Interviewer: The target is the DUF7344 domain-containing protein from Halostella, with this sequence: MSKVLSSKDKEQSNTVAYGLDPELDAIFRLLSSQRRRYVLHSLKEYEDPLTLADLAKEVGIRETDGASSDVSVEEVKRISISLYHTHIPKLRDANIVQYDQETEIVTLSDKGVRWEEYEERLQVKNPDPAE

The starting minibinder is: SEEEAREEMKEAILESMRKFRDAYRASGGRADPEVREKAKRYFEEALAVIRRIGGLVSEEEKERWIRKLEEVYEVYLRILRRR

Folding the sequences together gives this model.
Amino acid sequence: MSKVLSSKDKEQSNTVAYGLDPELDAIFRLLSSQRRRYVLHSLKEYEDPLTLADLAKEVGIRETDGASSDVSVEEVKRISISLYHTHIPKLRDANIVQYDQETEIVTLSDKGVRWEEYEERLQVKNPDPAE
Amino acid sequence: SEEEAREEMKEAILESMRKFRDAYRASGGRADPEVREKAKRYFEEALAVIRRIGGLVSEEEKERWIRKLEEVYEVYLRILRRR
């Protein structure tokens, strides 16, 4: 009984790691939103601070999947509201971005730079085709 | 008004950011001496605006806005150092 644990424990450990790793679960929830993934990609691409409005425009362009290089002012405003109320707070609480409310500037934190690399590896293992 | 002064100080910082981004892109993402000189010039231009307009707010608030500009400039110096 005691000697037959190695194979079973390894398989069980792999399965349980996905279900019992709070850090990994938080990552999956954070990255479940296509919009949040576009936020991170936009911030990494420019490697510089972006205003909330600029970020909303970049996210909007990405959400067209290359159909347009521009987004209406009204759509930028709707995306800005969504980023401000939902996505930026989630990313900030996870220490992925920093946000200055007076200037409305968003920057990618050191953790955020590394998360973008990790996200690419997670997408290979756990794609999100429904989005 | 104080609110108008804050909006102008915010715009000064944002203009500095846009100018740096344009210069950095025009160089192909390189830290040429010209891009470094432009980054310093854009910072100094925004600082001058904040100092002039900041007379409409408290000295403490003006200093806080200068610090925000300095933080943005430090990001650009970090980007240029990596290149």
């Amino acid at each position: 009984m005691s000697k037959v644990l190695s194979s079973k424990d390894k398989e069980q450990s792999n399965t349980v790691a996905y279900g019992l790793d709070p850090e990994l679960d938080a990552i999956f929830r954070l990255l479940s939103s296509q919009r949040r993934r576009y936020v991170l990609h936009s911030l990494k691409e420019y490697e510089d601070p972006l205003t909330l409005a600029d970020l909303a425009k970049e996210v909007g362009i990405r959400e067209t999947d290359g159909a347009s290089s521009d987004v209406s002012v009204e759509e930028v405003k709707r995306i800005s509201i969504s980023l401000y109320h939902t996505h930026i707070p989630k990313l900030r609480d996870a220490n992925i971005v920093q946000y200055d409310q007076e200037t409305e500037i968003v920057t990618l934190s050191d953790k955020g730079v590394r998360w973008e690399e990790y996200e690419e590896r997670l997408q290979v293992k756990n794609p999100d085709p429904a989005e | 008004s104080e609110e108008e002064a804050r909006e102008e100080m915010k715009e000064a910082i944002l203009e500095s950011m846009r100018k740096f981004r344009d210069a950095y892109r025009a160089s192909g993402g390189r830290a040429d001496p010209e891009v470094r000189e432009k980054a310093k010039r854009y910072f100094e231009e925004a600082l001058a605006v904040i100092r002039r307009i900041g007379g409409l707010v408290s000295e403490e608030e003006k200093e806080r806005w200068i610090r925000k500009l300095e933080e943005v400039y430090e990001v650009y110096l970090r980007i240029l150092r990596r290149r």

Designer: Every structure and binding outcome here is predicted by computation, and none is measured.

Interviewer: The first step is K10H in the binder. What happens?

Designer: Predicted affinity is far lower. K10, in helix 1, rests against the target's T103 and forms a salt bridge with its E104. With histidine, the binder has no reliable placement on the target. Histidine is shorter and mostly uncharged, so it probably cannot replace that charge pair. The starting design remains the baseline.

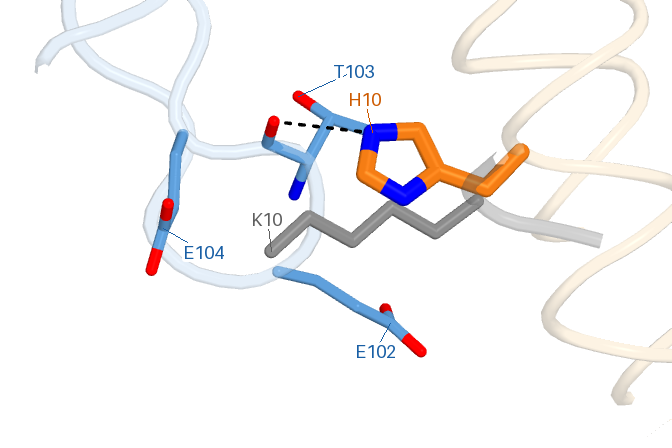
K10H is shown with the old side chain in gray, the new one in orange, and target residues E102, T103 and E104 in blue. In every panel, a dashed line is a polar contact in that particular model; the description keeps to bonds found in a majority of the models.

Interviewer: What does R82K do?

Designer: Predicted affinity is essentially unchanged. Neither arginine nor lysine at this helix 3 position keeps a consistent contact with the target, and the positive charge is preserved. The mutation is not carried forward.

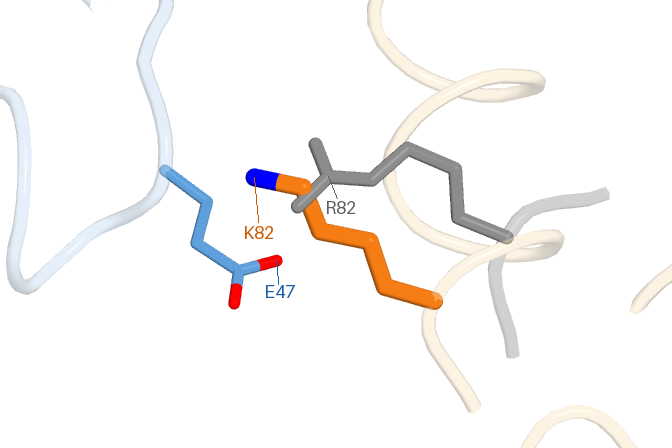
R82K is shown with target residue E47.

Interviewer: And V75I?

Designer: It gives higher predicted affinity and joins the baseline. Both side chains lie against the target's P49 from helix 3, and isoleucine's extra carbon may fit the proline ring better. Elsewhere, binder R82 gains a salt bridge with target E47, and binder E71 no longer sits near the like-charged target D100, though binder I79 loses contact with E47. The benefit could partly come from those shifts.

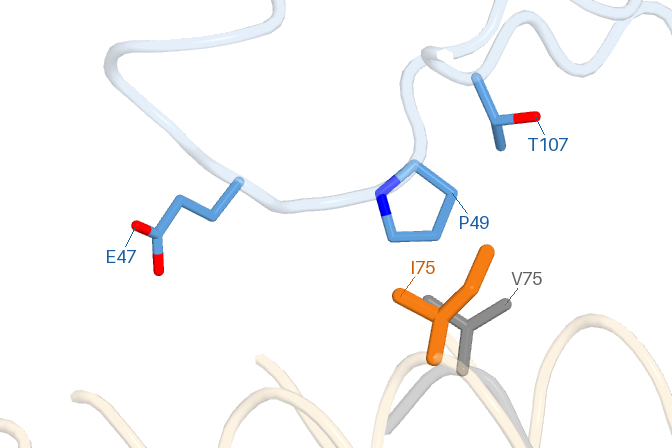
V75I appears with target residues E47, P49 and T107.

Interviewer: How does I13F fare?

Designer: Predicted affinity is much lower, so I13 stays. From helix 1 it only grazes the target's T103 and I105, and with phenylalanine the modelled complex becomes uncertain. There may be no room for a rigid aromatic ring: light contact need not mean an empty pocket.

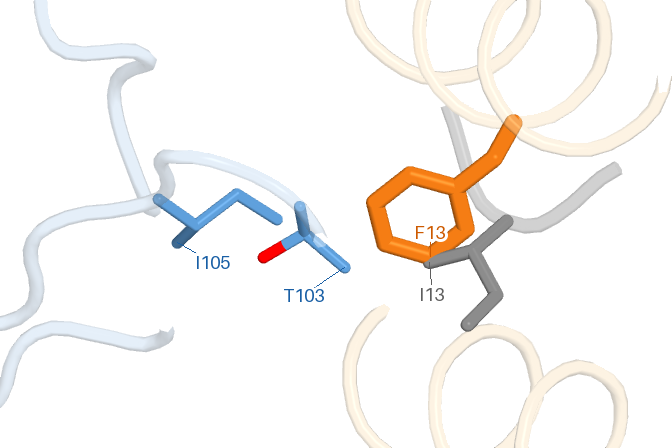
I13F is drawn with target residues T103 and I105.

Interviewer: What about M17Y?

Designer: This step also leaves predicted affinity far lower and is dropped. M17, in helix 1, nestles against the target's P49 and I105, while the tyrosine variant has no dependable binding arrangement. Flexible methionine plausibly adapts to this nonpolar patch in a way that a broad ring with a hydroxyl cannot.

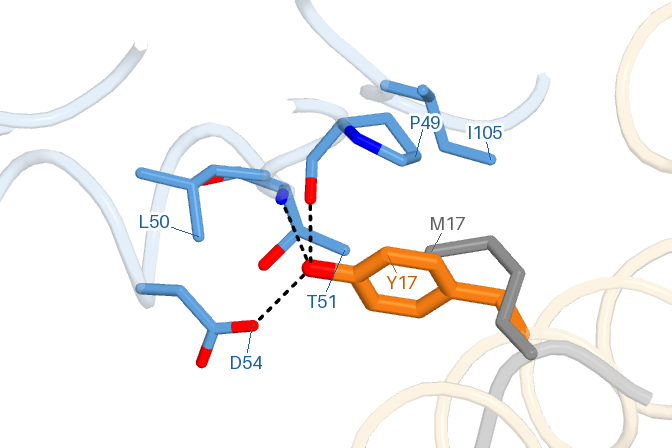
M17Y is shown with target residues P49, L50, T51, D54 and I105.

Interviewer: What comes of R64Q?

Designer: Lower predicted affinity, so the baseline keeps arginine. R64, in helix 3, forms a salt bridge with E102 in a target loop. Glutamine is shorter and neutral and finds no lasting partner, which suggests that the charge pair contributes.

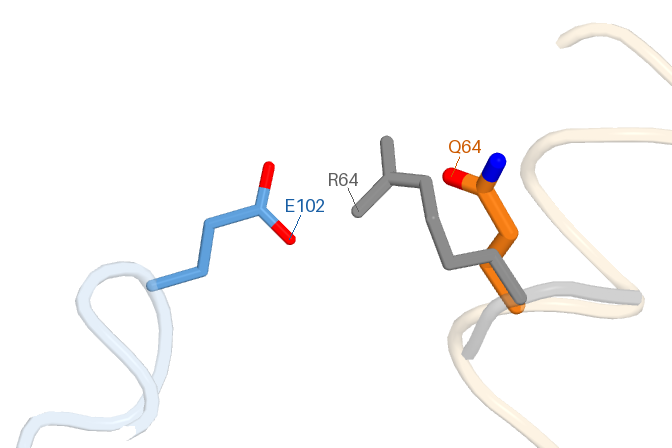
R64Q appears with target residue E102.

Interviewer: How about L14H?

Designer: Predicted affinity is higher, making V75I+L14H the baseline. Leucine at this helix 1 position touches the target's I105. Histidine instead meets target T51 and hydrogen-bonds to the backbone of target T103. Binder M17 also gains contact with target L50 and T51, and binder K68 trades packing against target D100 for T103. A polar side chain may suit these threonine surroundings, but the neighbours' new packing could matter as much.

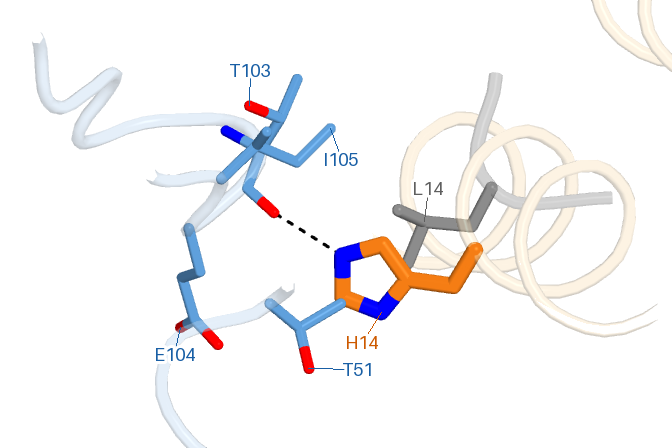
L14H is drawn with target residues T51, T103, E104 and I105.

Interviewer: What does H14K do?

Designer: It makes predicted affinity far lower, and histidine stays. Lysine still touches the target's T51 but lacks the backbone hydrogen bond. Binder M17 loses its own contact with T51, although binder I75 gains one with target T107. A likely cost is bringing a charge into the interface without a salt bridge to offset it.

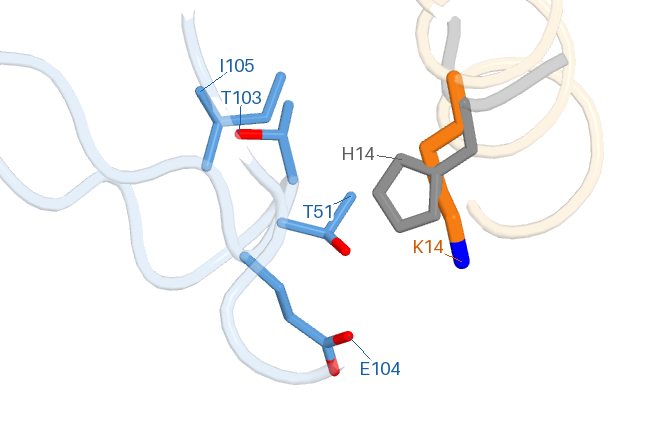
H14K is shown with target residues T51, T103, E104 and I105.

Interviewer: And M17S?

Designer: Predicted affinity comes out lower. In the baseline, methionine spans the target's P49, L50, T51 and I105, whereas serine only brushes P49. Binder H14 picks up target I105 and binder I75 picks up target T107, but these apparently cannot replace the lost nonpolar coverage. M17 is retained.

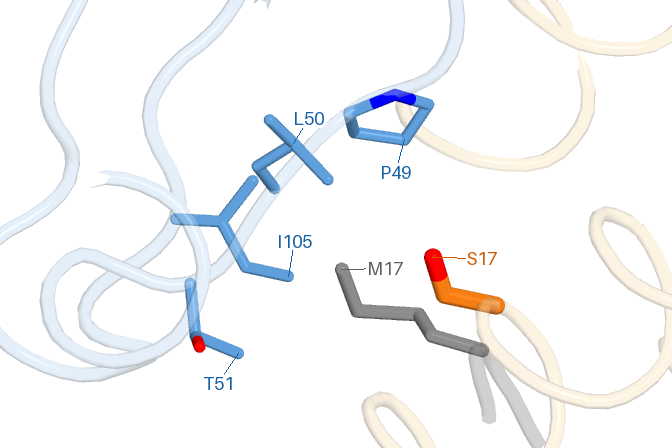
M17S appears with target residues P49, L50, T51 and I105.

Interviewer: Where does H14Y lead?

Designer: To lower predicted affinity, so the baseline holds. Tyrosine keeps the contact with target T51 and the hydrogen bond to the T103 backbone, and adds packing against target T103 and I105. However, binder M17 loses target L50 and T51. The larger ring may gain its contacts at its neighbour's expense.

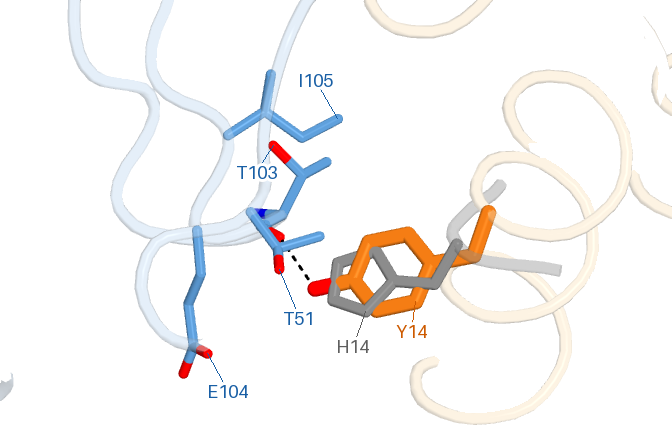
H14Y is drawn with target residues T51, T103, E104 and I105.

Interviewer: What about H14S?

Designer: Predicted affinity is higher, and serine replaces histidine in the baseline, alongside I75. It gives up the hydrogen bond to the target's T103 backbone and only skims target T51, so the contacts don't explain the gain. Perhaps a small side chain lets the surrounding interface settle with less strain.

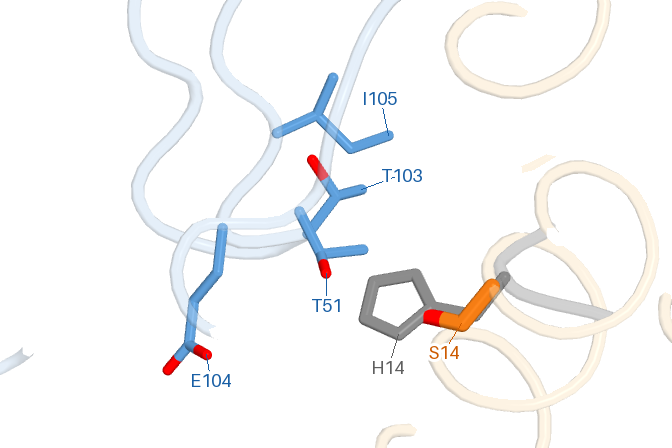
H14S is shown with target residues T51, T103, E104 and I105.

Interviewer: How does S14N fare?

Designer: Its predicted affinity is far lower, and S14 stays. Asparagine makes fuller contact with the target's T51, but binder R83, at the end of the chain, loses its salt bridge with target E47. The amide might nudge the binder out of position. Size alone is an incomplete explanation, since the larger histidine is tolerated here.

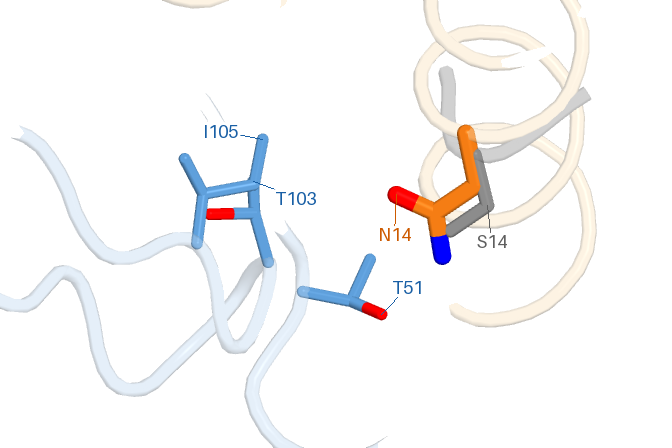
S14N appears with target residues T51, T103 and I105.

Interviewer: What happens with Y76I?

Designer: Predicted affinity is much lower, so the mutation is discarded. Y76, in helix 3, lies against the target's P49, and with isoleucine the binder cannot be placed with confidence. Aromatic faces often pair well with proline rings, and a shorter, branched side chain probably cannot reproduce that fit.

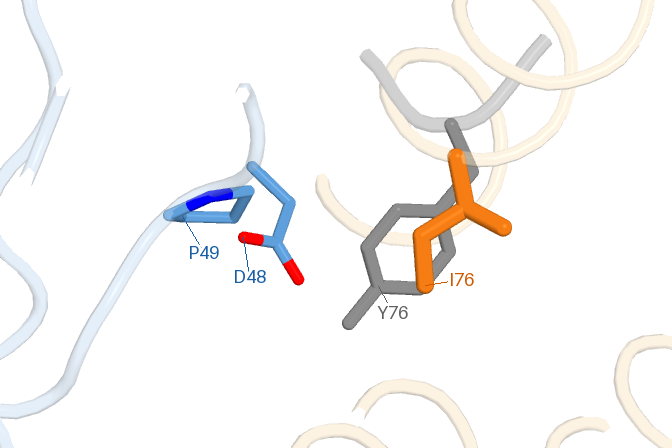
Y76I is drawn with target residues D48 and P49.

Interviewer: And G29F?

Designer: That step gives far lower predicted affinity, and glycine remains. G29 sits in a binder loop, just within reach of the target's Y46. Phenylalanine makes no stable target contact, and binder R82 loses its salt bridge with target E47. Glycine allows backbone shapes that other residues resist, so replacing it may distort the loop.

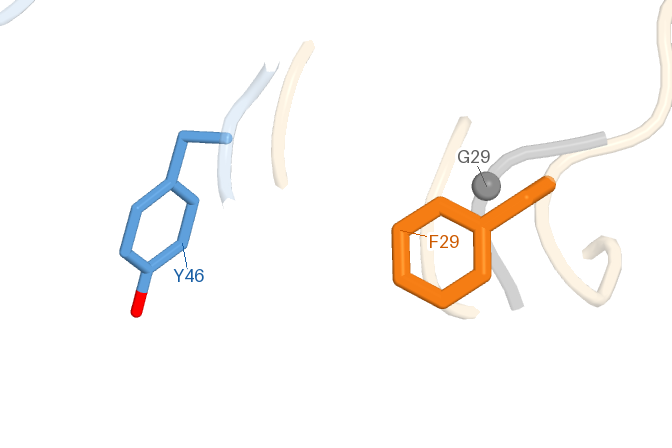
G29F is shown with target residue Y46.

Interviewer: What does R82E do?

Designer: Predicted affinity ends up far lower, so R82 is kept. In this baseline it pairs with the target's E47. Glutamate holds no contact there, and binder I79 also loses its packing against target D48. Repulsion from this acidic loop is the likely cause. The earlier, harmless R82K preserves the charge and is made in a design without that salt bridge.

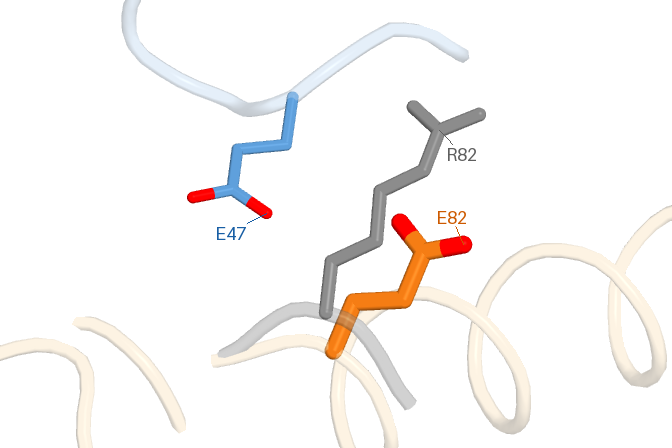
R82E appears with target residue E47.

Interviewer: How about Y24N?

Designer: Predicted affinity is lower, and the baseline is unchanged. Y24, in helix 1, leans on the target's Y46. Asparagine hydrogen-bonds to that residue's backbone instead, and binder R21 gains packing against target D48. The aromatic contact seems worth more, perhaps because a hydrogen bond must compete with water.

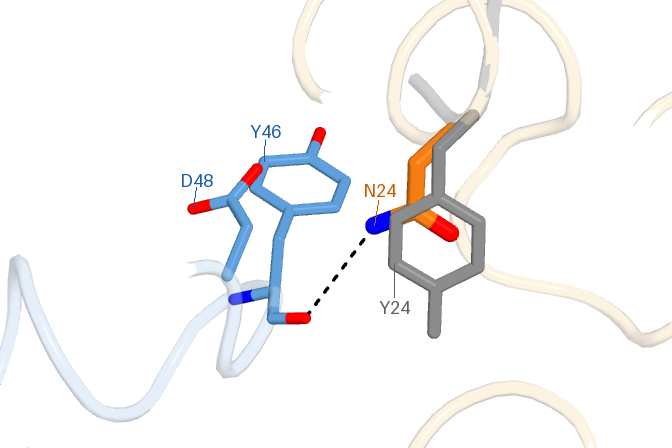
Y24N is drawn with target residues Y46 and D48.

Interviewer: What comes of I79E?

Designer: Far lower predicted affinity, so isoleucine stays. I79, in helix 3, rests against the target's E47 and D48. Glutamate gives up that packing and puts a negative charge near E47, so the mutation probably adds repulsion while removing a useful contact.

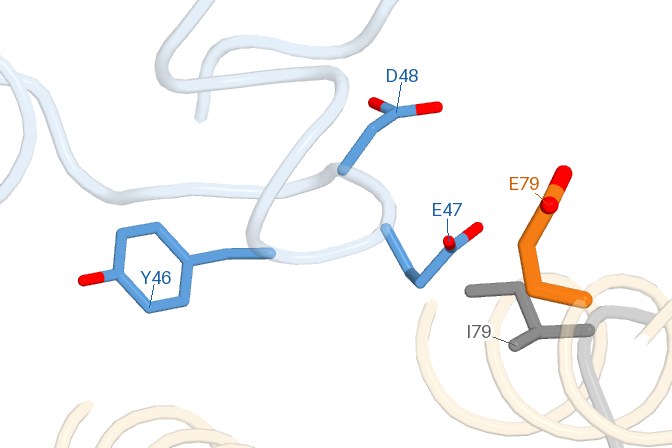
I79E is shown with target residues Y46, E47 and D48.

Interviewer: Which design is best overall?

Designer: The one carrying L14S+V75I, whose predicted affinity is far higher than the starting design's and whose interface is modelled with confidence. Its sequence is: SEEEAREEMKEAISESMRKFRDAYRASGGRADPEVREKAKRYFEEALAVIRRIGGLVSEEEKERWIRKLEEVYEIYLRILRRR

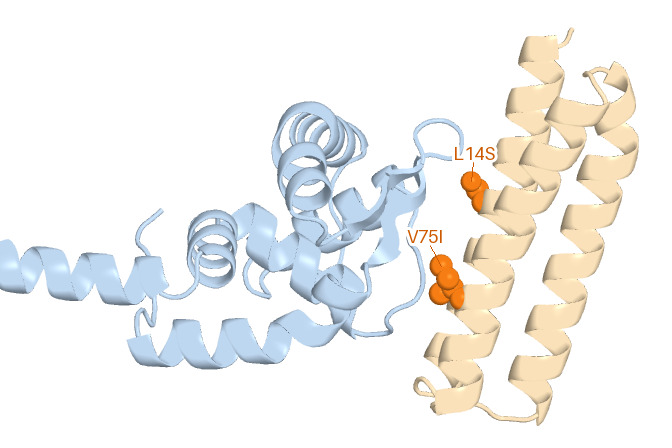
The whole final complex has the target in pale blue, the binder in pale orange, and the side chains of L14S+V75I as orange spheres.

Interviewer: What does this target want from a binder?

Designer: The predictions favor a nonpolar centre flanked by positive charges. At the centre, flexible binder M17 covers the target's P49, L50, T51 and I105, while branched I75 and aromatic Y76 on the binder also meet that proline. Binder Y24 supplies an aromatic partner for target Y46, and binder I79 an uncharged surface for target E47 and D48.

On one flank, binder K10 pairs with target E104, binder R64 with target E102, and binder K68 with target D100 and E102, while binder W65 lies against target E102 and T103. On the other, binder R82 and R83 pair with target E47, binder R21 with target D54, and binder R25 with target D48 and E58. The roles of R21, R25, W65, K68 and R83 rest on modelled contacts alone, since no step mutates them.

At binder position 14, the predictions favor serine over every alternative tried, despite its minimal contact, and they favor keeping glycine at 29. They disfavor aromatic rings at 13 and 17, lysine or asparagine at 14, trimming the side chains at 17, 24 or 76, and removing the positive charge at 10 or 64. Acidic residues at 79 or 82, facing the target's acidic loop, are also costly to predicted affinity.